# Reading side-chain swaps in a nanobody against a bacterial STAS domain-containing protein

The target, a bacterial STAS domain-containing protein: MLFIWFPFSNDVNNNSSILFGLFDEFLWVRCSGRGSFANSPTVKSLGDDYIASGGRLIVIDLETCSGIDSTFMGTLAGLSRRLLPIGGSVQIASPSERCLSALESLGLDALLSIEPPTAPWRGKVEQIRAALGTENAPSVHLDAKEQTLHVLNSHLTLSEMSEENEEKFRNVTDCLKEELERQNDQ

The starting nanobody: QVQLVESGGGLVQPGGSLRLSCAASGRIFLLFFMNWVRQPPGKGLEWVSGISAIDGDTTYADSVEGRFTIIRDNDKKMVYLQMTSLKTEDTAVYYCARTSILTFPMDYEGQGTQVTVSS

Folding the sequences together gives this model.
Amino acid sequence: MLFIWFPFSNDVNNNSSILFGLFDEFLWVRCSGRGSFANSPTVKSLGDDYIASGGRLIVIDLETCSGIDSTFMGTLAGLSRRLLPIGGSVQIASPSERCLSALESLGLDALLSIEPPTAPWRGKVEQIRAALGTENAPSVHLDAKEQTLHVLNSHLTLSEMSEENEEKFRNVTDCLKEELERQNDQ
Amino acid sequence: QVQLVESGGGLVQPGGSLRLSCAASGRIFLLFFMNWVRQPPGKGLEWVSGISAIDGDTTYADSVEGRFTIIRDNDKKMVYLQMTSLKTEDTAVYYCARTSILTFPMDYEGQGTQVTVSS
Repeated sequence: MLFIWFPFSNDVNNNSSILFGLFDEFLWVRCSGRGSFANSPTVKSLGDDYIASGGRLIVIDLETCSGIDSTFMGTLAGLSRRLLPIGGSVQIASPSERCLSALESLGLDALLSIEPPTAPWRGKVEQIRAALGTENAPSVHLDAKEQTLHVLNSHLTLSEMSEENEEKFRNVTDCLKEELERQNDQ
Repeated sequence: QVQLVESGGGLVQPGGSLRLSCAASGRIFLLFFMNWVRQPPGKGLEWVSGISAIDGDTTYADSVEGRFTIIRDNDKKMVYLQMTSLKTEDTAVYYCARTSILTFPMDYEGQGTQVTVSS
């Protein structure tokens, strides 16, 4: 039978990009196009490096983001869980109604600061966006095992937030655990 | 490997409707971004529509948006393409294709199903 490789449909049909800037008081991460399982490792890497360097405030700019999936949201939740105990936060700037609804459907409005009225970036958003370069953040390339673990951990984080989320993602996390076991047996 | 079996094609007049089905098998169906691709006569493959694995988000090629609807049923391991307002340009062999959210390459394995739109 005929086997033909195609690019991922989301990547082919969207000019998705992750731009970022390090500012005195925050890391600004601008997601254009979709935030998804494909680019959430890049966002996680940026956040991890920033936290490791002593950073405490990560701002996710969703102004030109067309949609976010549960892996992307679980990544943001994971960063927030690391930051909250040390006095930091993950903040959301300019989410569309679609992205806001997605965040609220999983209870992330309780874990993330969505459009906080008192933030160091208030009144400066256009200056911040203008200061970002046009080069995408270095893409993180995960092998199959690393990607499986990334997707699994993202959904485990969401599942721990509520019984509703745990029920919603139970089949997915069970499937991912089984797949990880298969990969480990290889 | 997931095995994909397409069905539901046929001959239909312009303006008509048709519903394609894709039966999937395999242990990790929940982890696949599912797609429809098509091959018009004498042309290469073109992507038509996709539906995400976990969230059920849908995407469409510009040429079919507003006319085609992709649907997935995870319990039955089925993907459908509801086509309406069909045009002669929609004539093609339609294939069900998958993208693993873990490994990313898109592939397809079925024979496809022929859709012919002709007056």

Numbering is sequential along each chain and follows no antibody scheme. Every structure and binding effect here is computed, not measured.

The site combines helices and loops. The binder's first recognition loop, CDR1, lies against the target's helical Asn171, Cys175 and Leu176. CDR2 meets target residues including Ser70, His155 and Phe169, while CDR3 reaches target Phe37, Gln147 and the hydrophobic N-terminal segment.

Each step compares one swap with the reference, the best design so far, which is initially the starting nanobody.

## 1. p.Leu30Arg

Binder Leu30, in CDR1, rests against target Asn171. The binder carrying p.Leu30Arg is predicted to underperform the reference, and the swap is dropped. No reliable pose emerges, though a long, charged side chain may fit poorly against this helix.

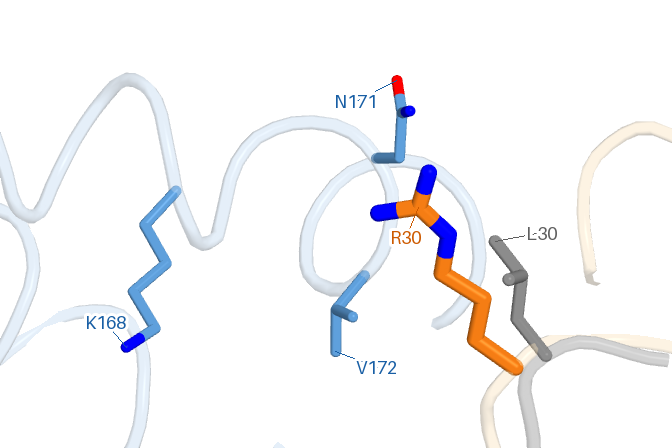
p.Leu30Arg overlaid on the reference pose, with the old side chain gray, the new one orange, and target Lys168, Asn171 and Val172 blue. In every panel, a dashed line is a polar contact in that particular model; the discussion ignores those that don't recur across predictions.

## 2. p.Ser100Phe

Binder Ser100, in CDR3, has no lasting contact with the target. There is reason to expect that p.Ser100Phe makes binding weaker, so serine stays. The variant's placement is uncertain, and contacts do not explain the loss. A bulky ring might distort the loop.

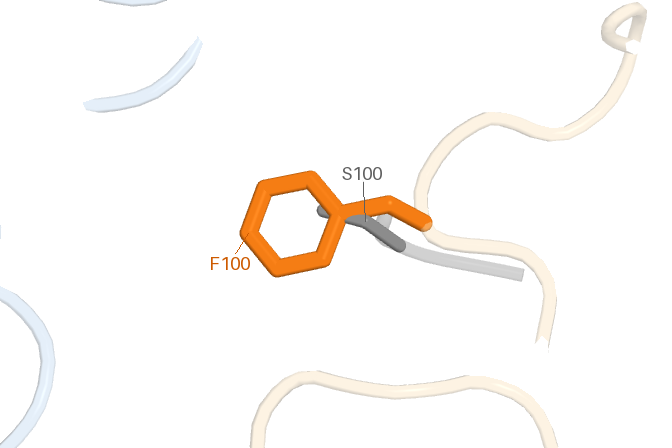
p.Ser100Phe overlaid on the reference pose, with no target residue near enough to draw.

## 3. p.Thr103Ala

Binder Thr103, also in CDR3, only grazes target Ala144. When p.Thr103Ala is introduced, the modelled complex is weaker, and the reference stands. Alanine's contacts cannot be assigned with confidence. Threonine's hydroxyl or branched shape may help organize the loop.

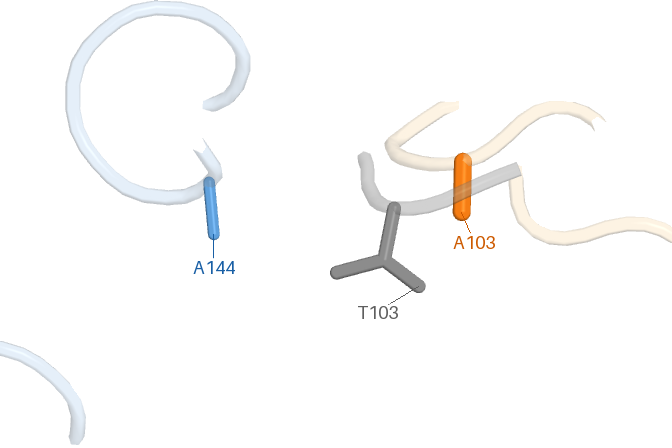
p.Thr103Ala beside target Ala144.

## 4. p.Leu102Pro

Binder Leu102 lies against Gln147 and Thr148 on a target helix. It would seem that p.Leu102Pro leaves predicted affinity lower, so leucine remains. There is no dependable pose to inspect, but proline shortens the hydrophobic reach and restricts the backbone, and either could matter.

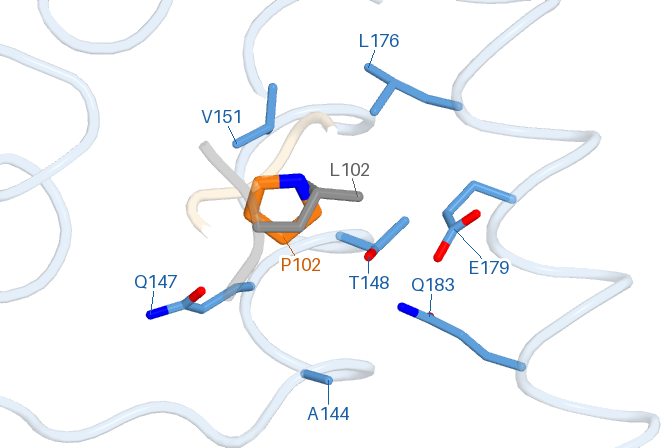
p.Leu102Pro with target residues including Gln147, Thr148 and Val151.

## 5. p.Leu102Tyr

This step puts an aromatic ring in place of the same leucine, beside target Gln147 and Thr148. If you make p.Leu102Tyr, predicted binding goes down, and the swap is set aside. The pose is again unresolved. Together with proline, tyrosine suggests that the position prefers leucine's size and nonpolar character.

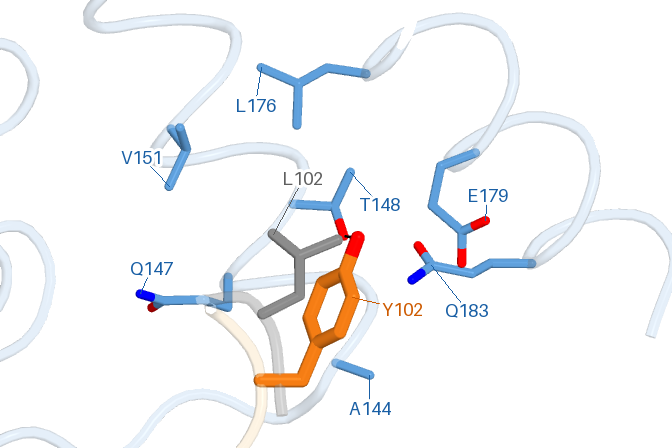
p.Leu102Tyr with target residues including Gln147, Thr148 and Leu176.

## 6. p.Met106Trp

Binder Met106, late in CDR3, touches target Phe6. With p.Met106Trp, the binder is predicted to fall short of the reference, so methionine is retained. No trustworthy arrangement is available, but rigid tryptophan may crowd a space that flexible methionine can adapt to.

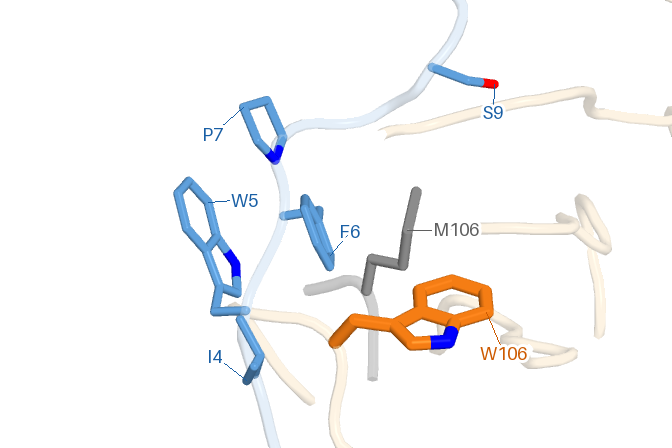
p.Met106Trp overlaid on the reference pose, near target Ile4, Trp5 and Phe6.

## 7. p.Ile28Asn

Binder Ile28, in CDR1, sits against target Cys175. There is reason to expect that p.Ile28Asn makes binding much stronger, and this variant becomes the reference.

Asn28 keeps the contact with target Cys175 and adds a hydrogen bond to target Glu179, one helical turn along. The likely advantage is that a similarly sized amide preserves the packing while offering the carboxylate a donor, which isoleucine cannot do.

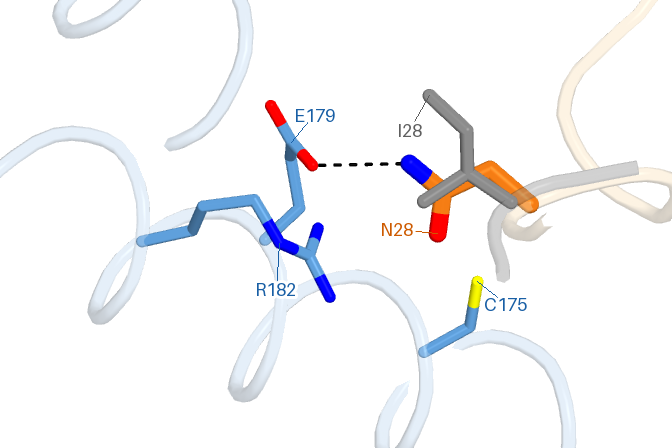
p.Ile28Asn with target Cys175, Glu179 and Arg182.

## 8. p.Phe104Leu

Binder Phe104, in CDR3, nestles against target Phe37, Ala38 and Gln147. When p.Phe104Leu is introduced, the modelled complex is about as tight as before, and the swap is not kept.

Leu104 finds no consistent partner, and the pose shifts. Binder Trp47 gains contact with target Phe6, while binder Leu102 loses target Val151. Packing elsewhere may offset the missing ring.

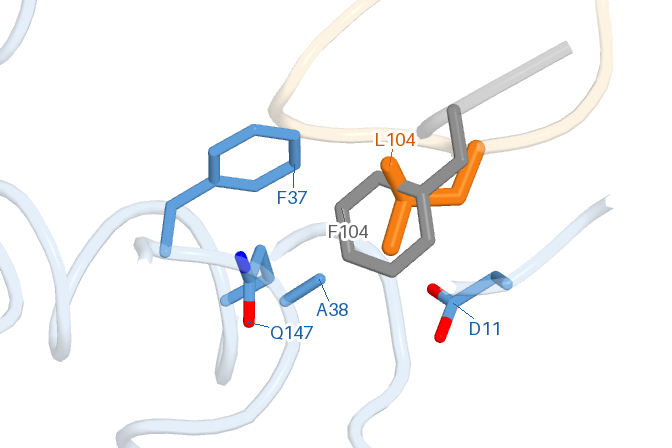
p.Phe104Leu with target Asp11, Phe37, Ala38 and Gln147.

## 9. p.Leu102Asp

In the current reference, binder Leu102 touches target Gln147, Thr148 and Val151. It would seem that p.Leu102Asp leaves predicted affinity far lower, so the reference holds.

The variant cannot be placed reliably. Aspartate probably sacrifices hydrophobic packing and brings a charge that is costly to bury, consistent with the preference for leucine over proline and tyrosine.

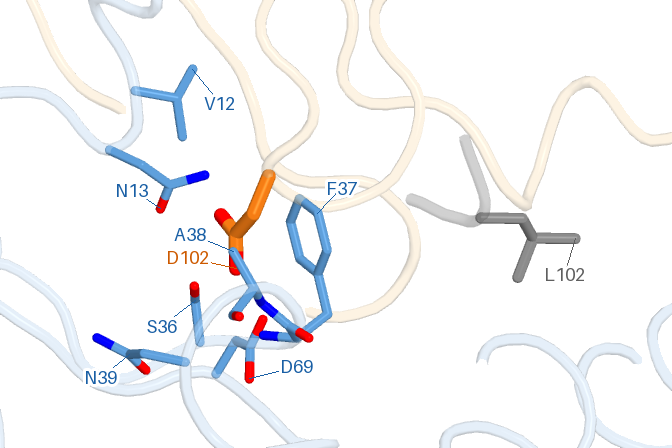
p.Leu102Asp overlaid on the reference pose, with target residues including Phe37, Ala38 and Asp69.

## 10. p.Phe33Glu

Binder Phe33, at the end of CDR1, leans on target Val12 and Phe37. If you make p.Phe33Glu, predicted binding goes up, and Glu33 joins Asn28 in the reference.

Glutamate still touches target Phe37, and it forms a hydrogen bond to target Asn10 and a salt bridge with target Arg34. Meanwhile, binder Trp47 picks up target Val12, and binder Asp57 loses its own bridge to Arg34. An acid plausibly suits this partly polar patch better than a ring, although the gain comes with an exchange of contacts.

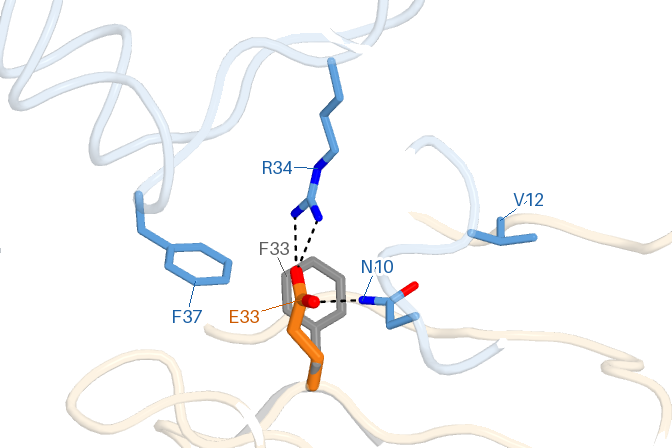
p.Phe33Glu with target Asn10, Val12, Arg34 and Phe37.

## 11. p.Pro105Lys

Binder Pro105, in CDR3, contacts target Trp5. The binder carrying p.Pro105Lys is predicted to outperform the reference, so Lys105 is carried forward too.

Lysine has no persistent target partner, and binder Trp47 loses target Val12, so contacts do not account for the gain. Removing proline may let the loop settle more comfortably.

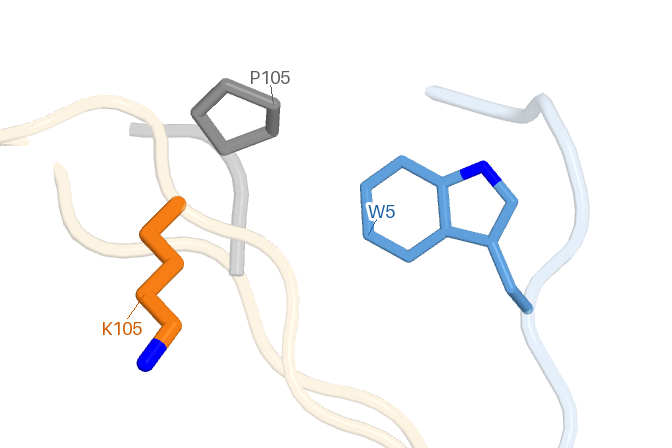
p.Pro105Lys beside target Trp5.

## 12. p.Arg27Trp

Binder Arg27, in CDR1, lies against target Arg182 despite their shared positive charge. There is reason to expect that p.Arg27Trp makes binding much weaker, and arginine stays.

Trp27 holds no stable contact, and the pose moves. Binder Leu31, Trp47 and Asp57 gain contacts with target Glu179, Asn13 and Arg98, respectively. However, the hydrogen bonds from binder Asn28 to target Glu179 and from binder Asp55 to target Ser70 are lost. Those losses may outweigh both the new contacts and the relief of charge repulsion.

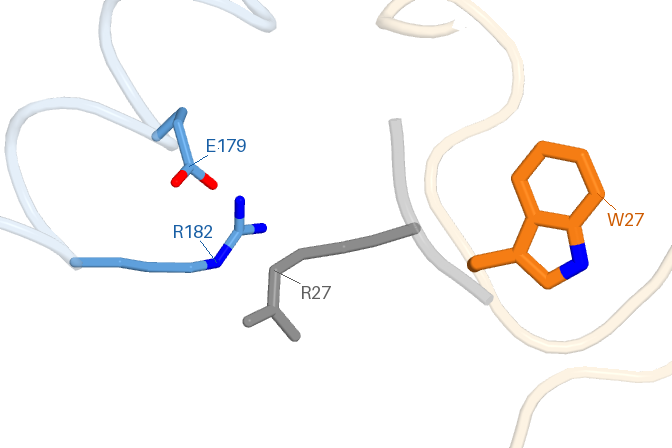
p.Arg27Trp with target Glu179 and Arg182.

## 13. p.Tyr108Phe

Binder Tyr108, at the end of CDR3, rests on target Phe6. When p.Tyr108Phe is introduced, predicted binding is little different, and the reference is unchanged. Phe108 touches target Ile4 instead, suggesting that either ring suits this hydrophobic segment and the hydroxyl adds little.

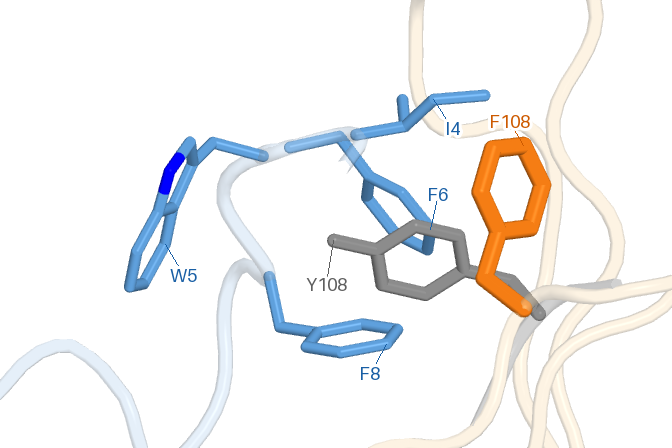
p.Tyr108Phe with target Ile4, Trp5, Phe6 and Phe8.

## 14. p.Asn28Ile

Binder Asn28 touches target Cys175 and hydrogen-bonds to target Glu179. It would seem that p.Asn28Ile, which restores the starting residue, leaves predicted affinity lower, so asparagine is kept. Isoleucine retains the packing but loses the hydrogen bond, supporting the interpretation of step 7.

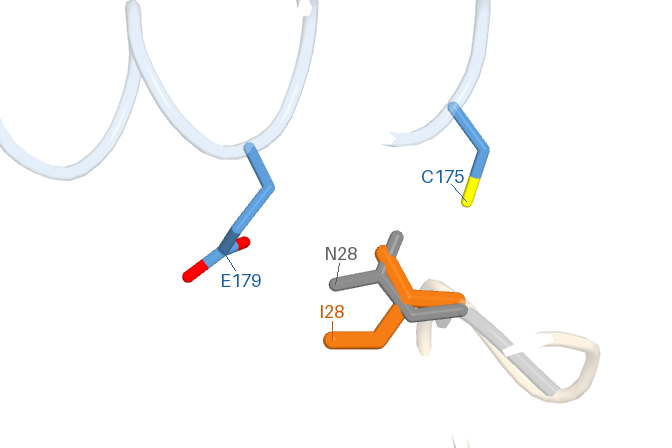
p.Asn28Ile with target Cys175 and Glu179.

## 15. p.Asn35Tyr

Binder Asn35, on the strand following CDR1, contacts target Phe8. If you make p.Asn35Tyr, predicted binding roughly stays put, and the swap is not adopted. The pose shifts and Tyr35 merely brushes target Phe6, so the larger ring appears to add little useful packing.

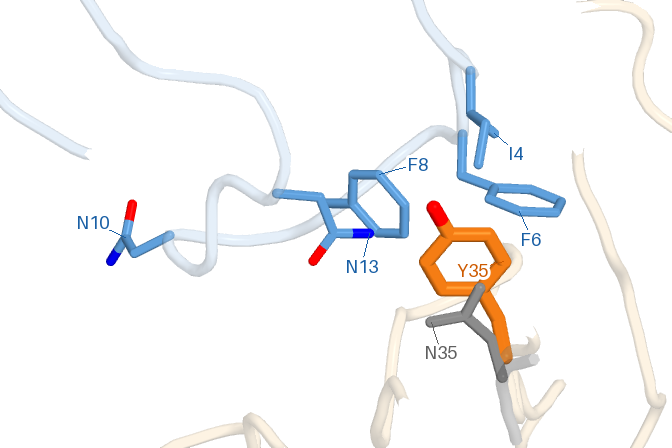
p.Asn35Tyr with target residues including Phe6, Phe8 and Asn10.

## What this target wants from a binder

The best design carries p.Ile28Asn + p.Phe33Glu + p.Pro105Lys. It is predicted to bind far better than the start, and its interface is modelled with confidence.

Its sequence: QVQLVESGGGLVQPGGSLRLSCAASGRNFLLFEMNWVRQPPGKGLEWVSGISAIDGDTTYADSVEGRFTIIRDNDKKMVYLQMTSLKTEDTAVYYCARTSILTFKMDYEGQGTQVTVSS

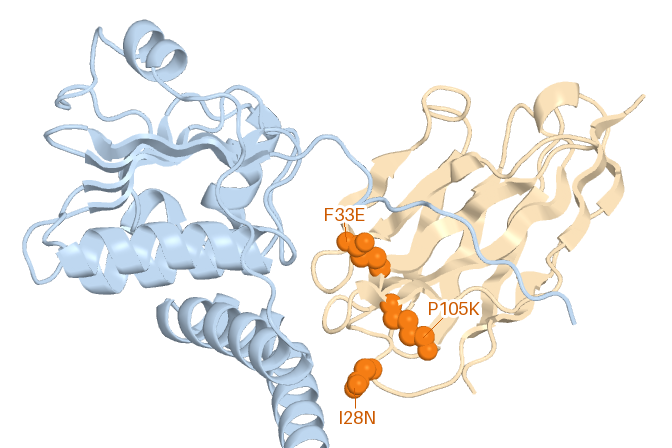
The final complex, with the target pale blue, the binder pale orange and the three changed side chains as orange spheres.

The predictions favor hydrophobic packing against the target's helices. Binder Leu30 and Leu31 cover the target stretch from Asn171 to Leu176, binder Ile54 meets target His155, Phe169 and Val172, and binder Leu102 ends up against target Thr148 and Leu176. Binder Ile101 and Phe104 engage target Phe37 and Gln147, while binder Met106 and Tyr108 meet the target's N-terminal phenylalanines.

Around that packing, they favor an amide at binder position 28 to bond with target Glu179, and an acid at 33, although Glu33 retains only its contact with target Phe37 in the final model. Binder Asp55 supplies hydrogen bonds to target Ser70, and lysine is preferred to proline at 105 for reasons the contacts leave open.

Binder positions 35, 104 and 108 tolerate the swaps tried. The predictions argue against proline, tyrosine or aspartate at 102, arginine at 30, alanine at 103, phenylalanine at 100, and tryptophan at 27 or 106. On this surface, they favor moderate hydrophobic side chains and well-placed polar partners over added bulk.